The target was a bacterial transcriptional regulator, the AbiEi antitoxin of a type IV toxin-antitoxin system. Its site comprised a short helix near the N-terminus and the surrounding loops.

Target sequence: MYSSQNKDILFLIYGSEKSIFTLTDVAMLAGEADFGSLNKKLNYYVHQGKLQNPVRGIYAKSGYKATELCCRLYTPSYISLEYVLQQAGIIFQYDERITAISYLSRNLEIAGQTYKYRKIKGEILICTQGIQQINQVNIATPERAFLDLMYLNSHYYFDNISPLNKELVEQLLEIYQNKRLSHRVHKLLSYG

Starting 63-residue minibinder: MSLLDKLSTEQVERLQRMESRAKTDEEFVEFLEALYEAVKEYLTPDQREQFKEAYEFRIRLNQ

Structure prediction before any mutation:
């Protein structure tokens, strides 16, 4: 039995701006406390092809974006690193992976899409500077993605740093509280 | 946030009936198309493309 207004759960899901739902998300959306009943209903819709279940515990609308799933698989997280830098023209090597920052490191493949999470310490992870939320996707600016990668890999080589906004890089450096990182970045940007 | 809050009661009731009565893939696609038409003016261009992919994906599977 659905909550007020007699709307069924599937209708509420498709009426949402989100495309990725945990069981808790659906329970809150429907005002339903019985997780067993919800799980049965959601699995029924998956069986009918009206929802997808790309990974255990996560339900999705047909046509969901892999970037949205990436941000929901492990929370908190944001897309960063090579994925962002490739699109910004800062690294040239093609890579079909979606790369993200979170509280853990993981490599996994879901429905033909590869995801790579790199762990970063919580003090950096919770900082929202240089991260945009666009259509349920948390994604770093090129400057934040550059710094994340420099922080995590002391020997990484970048093909083209000219797209970076140097003033924004300087502002974002404070997130990392790391003098060695700041020194390396200043040295690198003095050549570009 | 719920896009349904942007719609009239009559619109919501009609869409809910279409959803609940959809037994075939084609009928479910018809529901999705109708939902899109009702909410598209409240969506950004990126959200519109994402929404349309949901039912266009299902159309391609039926071909």
């Amino acid at each position: 039995m659905y909550s007020s207004q007699n709307k069924d759960i599937l209708f509420l899901i498709y009426g949402s701006e989100k495309s990725i739902f945990t069981l808790t998300d659906v329970a809150m959306l429907a005002g339903e406390a019985d997780f067993g009943s919800l799980n049965k209903k959601l699995n029924y819709y998956v069986h009918q092809g009206k929802l997808q279940n790309p990974v255990r515990g996560i339900y999705a609308k047909s046509g969901y974006k892999a970037t949205e799933l990436c941000c929901r698989l492990y929370t908190p997280s944001y897309i960063s690193l090579e994925y962002v830098l490739q699109q910004a023209g800062i690294i040239f090597q093609y890579d079909e992976r979606i790369t993200a920052i979170s509280y853990l490191s993981r490599n996994l493949e879901i429905a033909g899409q590869t995801y790579k999470y790199r762990k970063i310490k919580g003090e950096i992870l919770i900082c929202t500077q240089g991260i945009q939320q666009i259509n349920q996707v948390n994604i770093a600016t090129p400057e934040r993605a550059f710094l994340d990668l420099m922080y995590l890999n002391s020997h990484y080589y970048f093909d083209n740093i000219s797209p970076l906004n140097k003033e924004l890089v300087e502002q974002l450096l404070e997130i990392y509280q790391n003098k060695r990182l700041s020194h390396r970045v200043h040295k690198l940007l003095s050549y570009g | 946030m719920s896009l349904l809050d942007k719609l009239s009661t009559e619109q919501v009731e009609r869409l809910q009936r279409m959803e609940s009565r959809a037994k075939t893939d084609e009928e479910f696609v018809e529901f999705l198309e109708a939902l899109y038409e009702a909410v598209k003016e409240y969506l950004t261009p990126d959200q519109r493309e994402q929404f349309k992919e949901a039912y266009e994906f299902r159309i391609r599977l039926n071909q």

Every structure and change in binding was computed, not measured. Each design applied swaps to the best binder so far, called the reference.

## Design 1: R58H

Applied to the starting binder, R58H was predicted to favor binding. In helix 3, arginine had hydrogen-bonded to the backbone of target G49. Histidine instead hydrogen-bonded to target S62 and packed against it, suggesting that a compact polar ring suited this loop. The swap was kept.

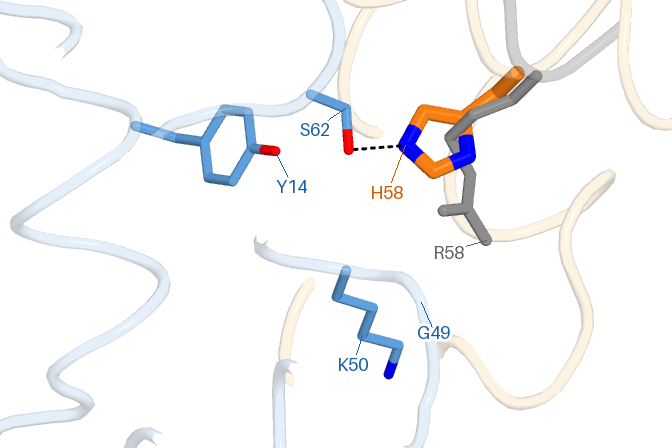
R58H near target Y14, G49, K50 and S62, with the old side chain gray, the new one orange and target residues blue. Here and below, any dashes link polar atoms that lie close in one sampled model; the text goes by what most predictions agree on, which may be fewer bonds.

## Design 2: A22L

A22L was a large predicted regression from the reference. The backbone of this binder loop residue had hydrogen-bonded to target K50. With leucine, no reliable pose emerged, perhaps because the larger side chain crowded that close approach.

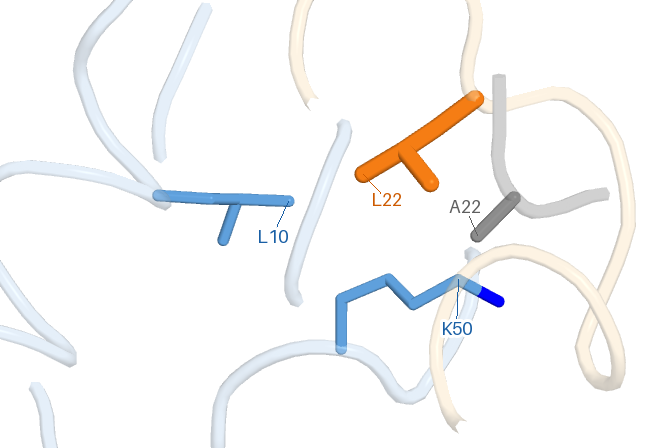
A22L near target L10 and K50.

## Design 3: K6Y and H58R

Bearing K6Y and H58R, the binder was expected to bind less strongly. Its placement became uncertain. Binder loop residue K6 had made no steady contact, whereas H58 had engaged target S62. Undoing the earlier swap probably contributed, though tyrosine's share was unknown.

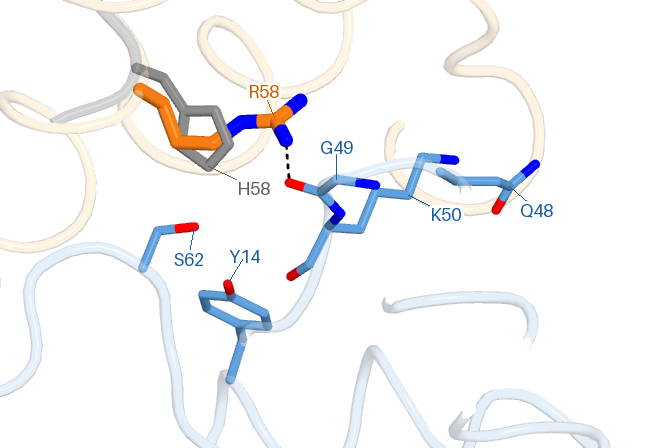
H58R near target Y14, G49, K50 and S62.

## Design 4: F57I

F57I, in helix 3, disfavored modelled binding. Phenylalanine had lain against target Q52 and S62, while isoleucine reached only S62. Binder A54 gained packing on S62, which apparently could not replace the ring's broad surface.

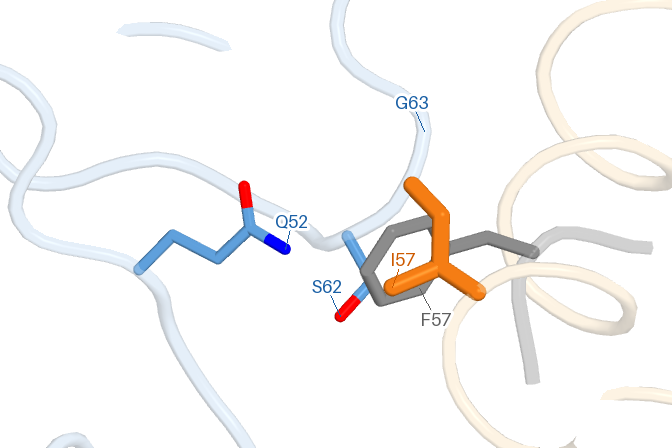
F57I near target Q52, S62 and G63.

## Design 5: L35N and A54Q

Applied to the reference, L35N and A54Q strongly disfavored predicted binding. In helix 2, L35 had packed against target Y14; in helix 3, A54 had grazed target S62 and G63. The new binder could not be placed reliably. Lost nonpolar packing or crowding by glutamine could each have been responsible.

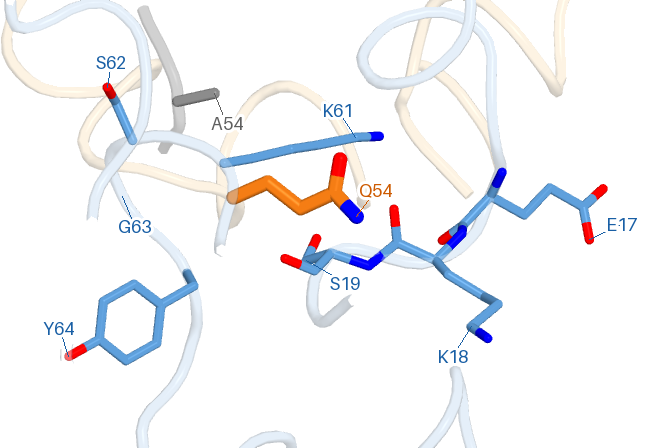
A54Q laid onto the earlier pose, near target S19, S62, G63 and Y64.

## Design 6: L15F

L15F marked a large computed step back. Leucine in helix 1 had rested against target F11, and phenylalanine left no dependable pose. The fit there seemed to depend on shape as well as hydrophobicity.

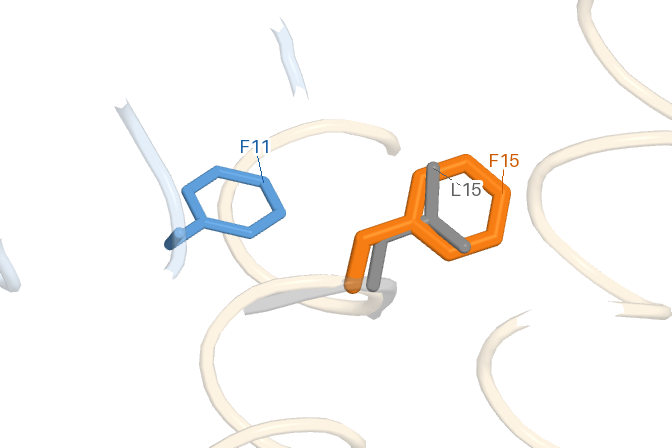
L15F laid onto the earlier pose, beside target F11.

## Design 7: Q16K

With Q16K, the binder was predicted to bind much less strongly. This helix 1 glutamine had hydrogen-bonded to target D8 and packed on target F11. Lysine might seem a natural partner for aspartate, yet the pose became uncertain. The neutral amide, able to both donate and accept hydrogen bonds, may have mattered.

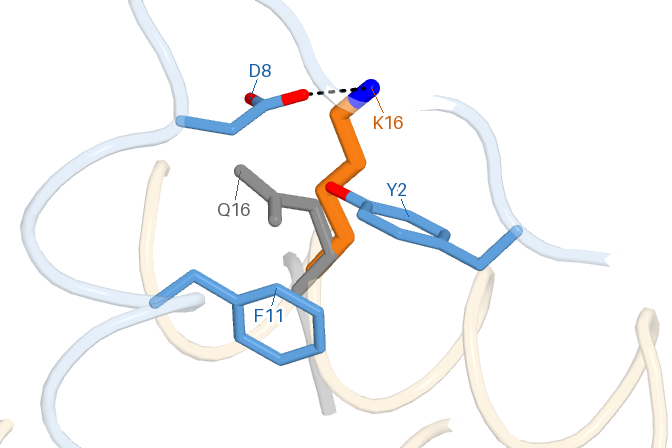
Q16K near target Y2, D8 and F11.

## Design 8: L3Y and T9D

L3Y in the N-terminal loop and T9D in helix 1 together favored modelled binding. Tyrosine kept leucine's backbone hydrogen bond to target G15 and extended its packing from target E17 to G15 and S16. Binder position 9 made no steady contact either way. The broader ring was the likelier cause, though it was not tested alone. Both swaps were kept.

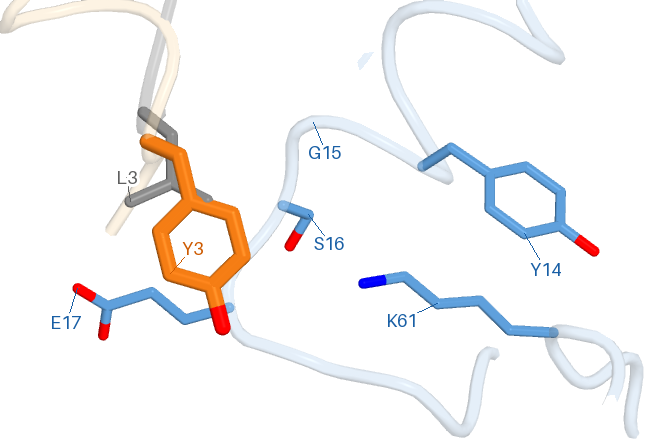
L3Y near target G15, S16 and E17.

## Design 9: E19L

Applied to the reference, E19L was predicted to favor binding. This helix 1 glutamate had packed on target L10 and F11 but held its negative charge near target D8. Leucine packed against all of them, plausibly relieving repulsion while suiting the nonpolar patch.

Binder L4 also gained packing on target L12, and binder Q16 a hydrogen bond to the target's D8 backbone, while binder F31 lost contact with target Y14. The swap was carried forward.

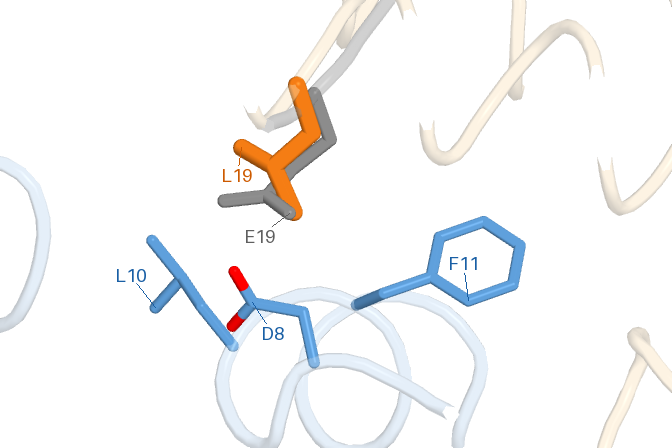
E19L near target D8, L10 and F11.

## Design 10: Q50V and E53R

Q50V with E53R, both in helix 3, was a computed improvement on the reference. Valine kept glutamine's packing on target K65 and added target G63. Glutamate had only brushed G63, whereas arginine packed there and hydrogen-bonded to the backbone of target G63 and Y64. Arginine's long reach and hydrogen-bond donors suit exposed carbonyls, but the credit belonged to the pair. Both were kept.

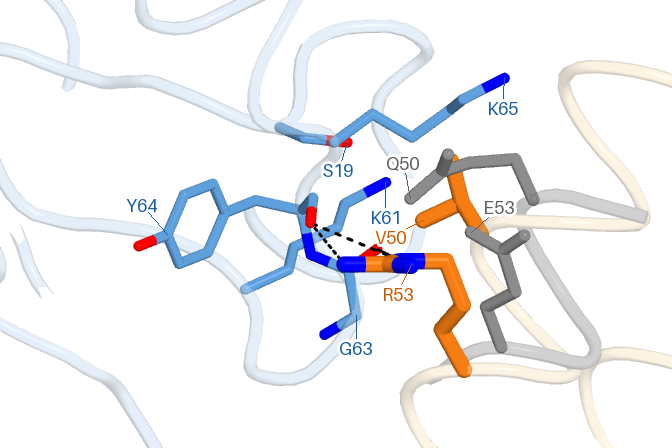
Q50V and E53R near target G63, Y64 and K65.

## Design 11: Q16L

Carrying Q16L, the binder was expected to bind far less strongly. Glutamine had packed against target K7 and F11, and leucine gave no trustworthy pose. As with lysine, losing the amide may have mattered, although this reference showed no hydrogen bond from it.

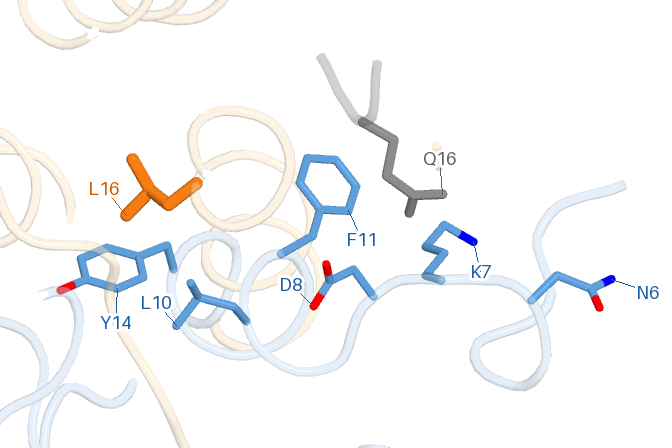
Q16L laid onto the earlier pose, near target K7, D8 and F11.

## Design 12: M1G and F51M

M1G at the N-terminus and F51M in helix 3 favored predicted binding. Binder M1 had lacked steady contact, whereas glycine formed a backbone-to-backbone hydrogen bond with target E17, perhaps helped by its flexibility. Binder position 51 only grazed target Y14 either way.

Binder D46 traded a salt bridge with target K65 and a hydrogen bond with target N135 for packing on target I134. Other helix 3 contacts shifted around target G63 and K65, so no single cause stood out. Both swaps were retained.

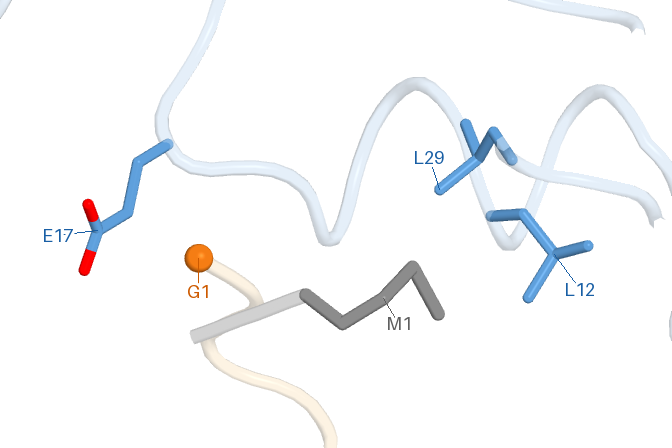
M1G near target L12 and E17.

## Design 13: E13D and A54S

Applied to the reference, E13D and A54S were about neutral for modelled binding. In helix 1, the shorter aspartate lost glutamate's hydrogen bond and packing with target Y2. Serine kept alanine's packing on target Y14 and added a hydrogen bond to the target's S62 backbone. These effects may have cancelled, and neither swap was kept.

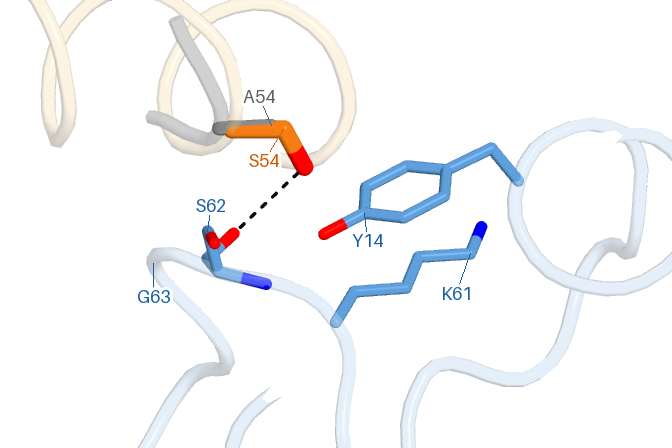
A54S near target Y14, S62 and G63.

## Design 14: Q16L and F57I

Q16L with F57I was a large predicted regression. Binder L16 kept packing on target F11 but lost glutamine's contact with target K7 and its hydrogen bond to the target's D8 backbone. Binder I57 retained target G63 but lost Q52 and S62. Each swap had fared poorly alone, so both probably contributed.

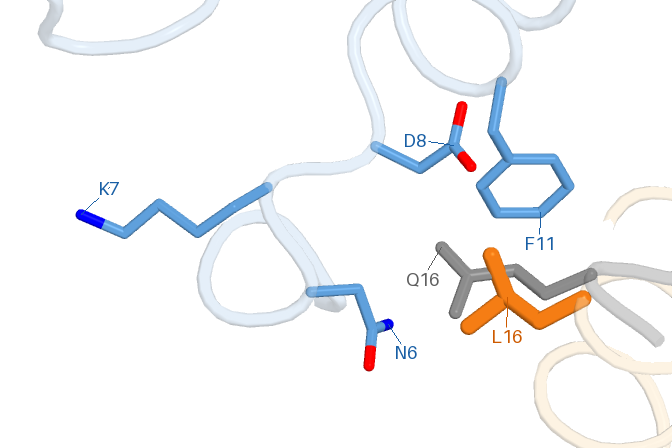
Q16L near target K7, D8 and F11.

## Design 15: S8T

Bearing S8T, the binder was expected to bind about as strongly as before. Neither side chain at this loop position touched the target steadily. Binder D46 lost its packing on target I134, apparently at little cost. The reference stood.

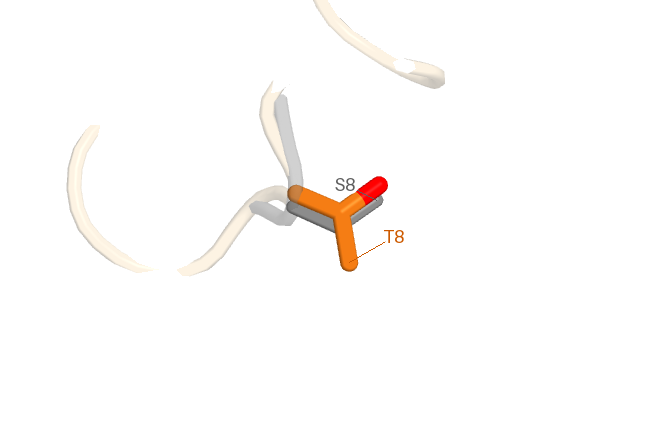
S8T, with no target residue close enough to draw.

## Design 16: S20E

S20E, in helix 1, had little influence on computed binding and was not kept. Neither serine nor glutamate made steady contact. Binder Q16 lost its hydrogen bond to the target's D8 backbone, suggesting that this bond alone did not explain glutamine's value.

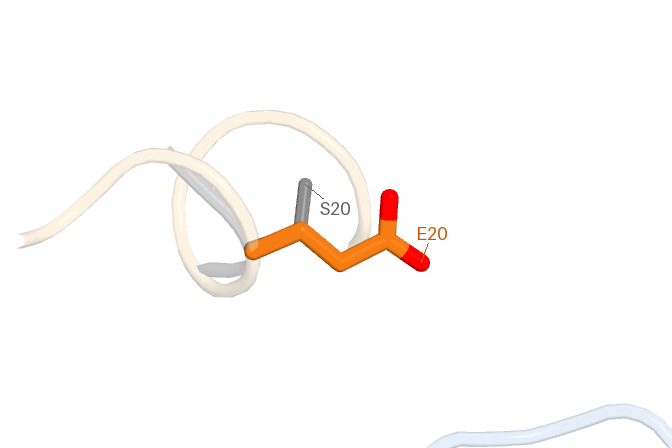
S20E, with no target residue close enough to draw.

## Design 17: L15P and Q47D

Applied to the reference, L15P and Q47D disfavored predicted binding. Proline still packed on target F11, while binder position 47, in helix 3, went from grazing target E17 and N135 to grazing target K65.

Binder K6 gained a salt bridge with target E17, among other new contacts. However, binder V12 and Q16 lost packing on target K7, and binder Y3 on target G15. Proline may have distorted helix 1, but its effect was not isolated.

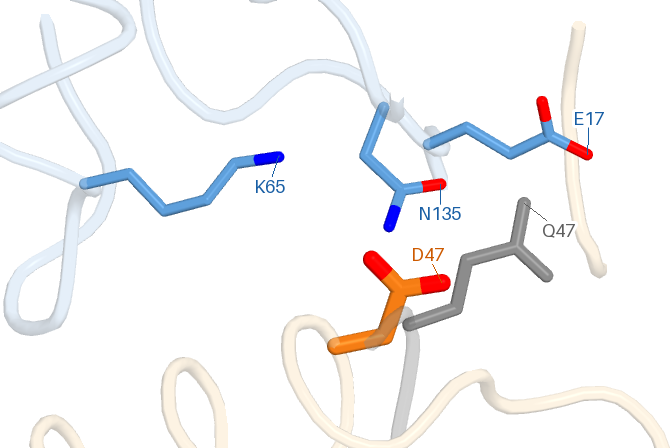
Q47D near target E17, K65 and N135.

## What the predictions favored

Design 12 was the best overall, with a confidently modelled interface and far better predicted binding than the start. It carried M1G, L3Y, T9D, E19L, Q50V, F51M, E53R and R58H.

Final sequence: GSYLDKLSDEQVERLQRMLSRAKTDEEFVEFLEALYEAVKEYLTPDQREVMKRAYEFHIRLNQ

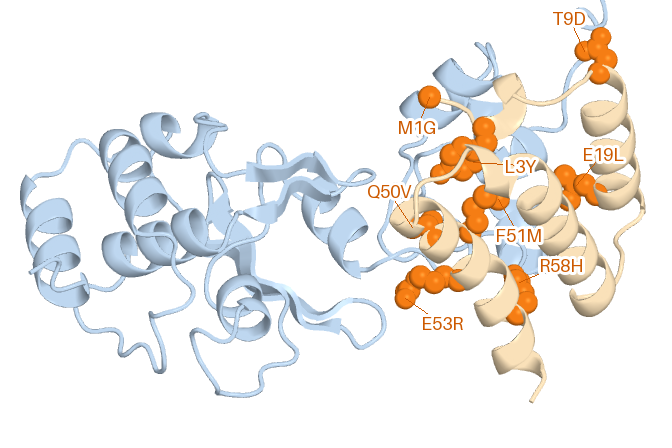
The final complex, with the target pale blue, the binder pale orange and side chains differing from the start as orange spheres.

The predictions favored well-fitted nonpolar side chains around target L10, F11 and Y14, supplied by binder L4, V12, L15, L19, F28, F31, L32 and L35. Beside target K7, D8 and F11, they favored glutamine at binder position 16.

Along the target loops, they favored an aromatic ring at binder position 57 and histidine at 58, both against target S62, with small residues at binder positions 22 and 54. With support only from paired swaps, they also favored binder G1 and Y3 along target G15 to E17, and binder V50 and R53 along target G63 to K65.

The changes to avoid were negative charge at binder position 19, lysine or leucine at 16, isoleucine at 57, and extra bulk at 15 or 22. Proline at 15, asparagine at 35 and glutamine at 54 remained suspect, although none was tested alone.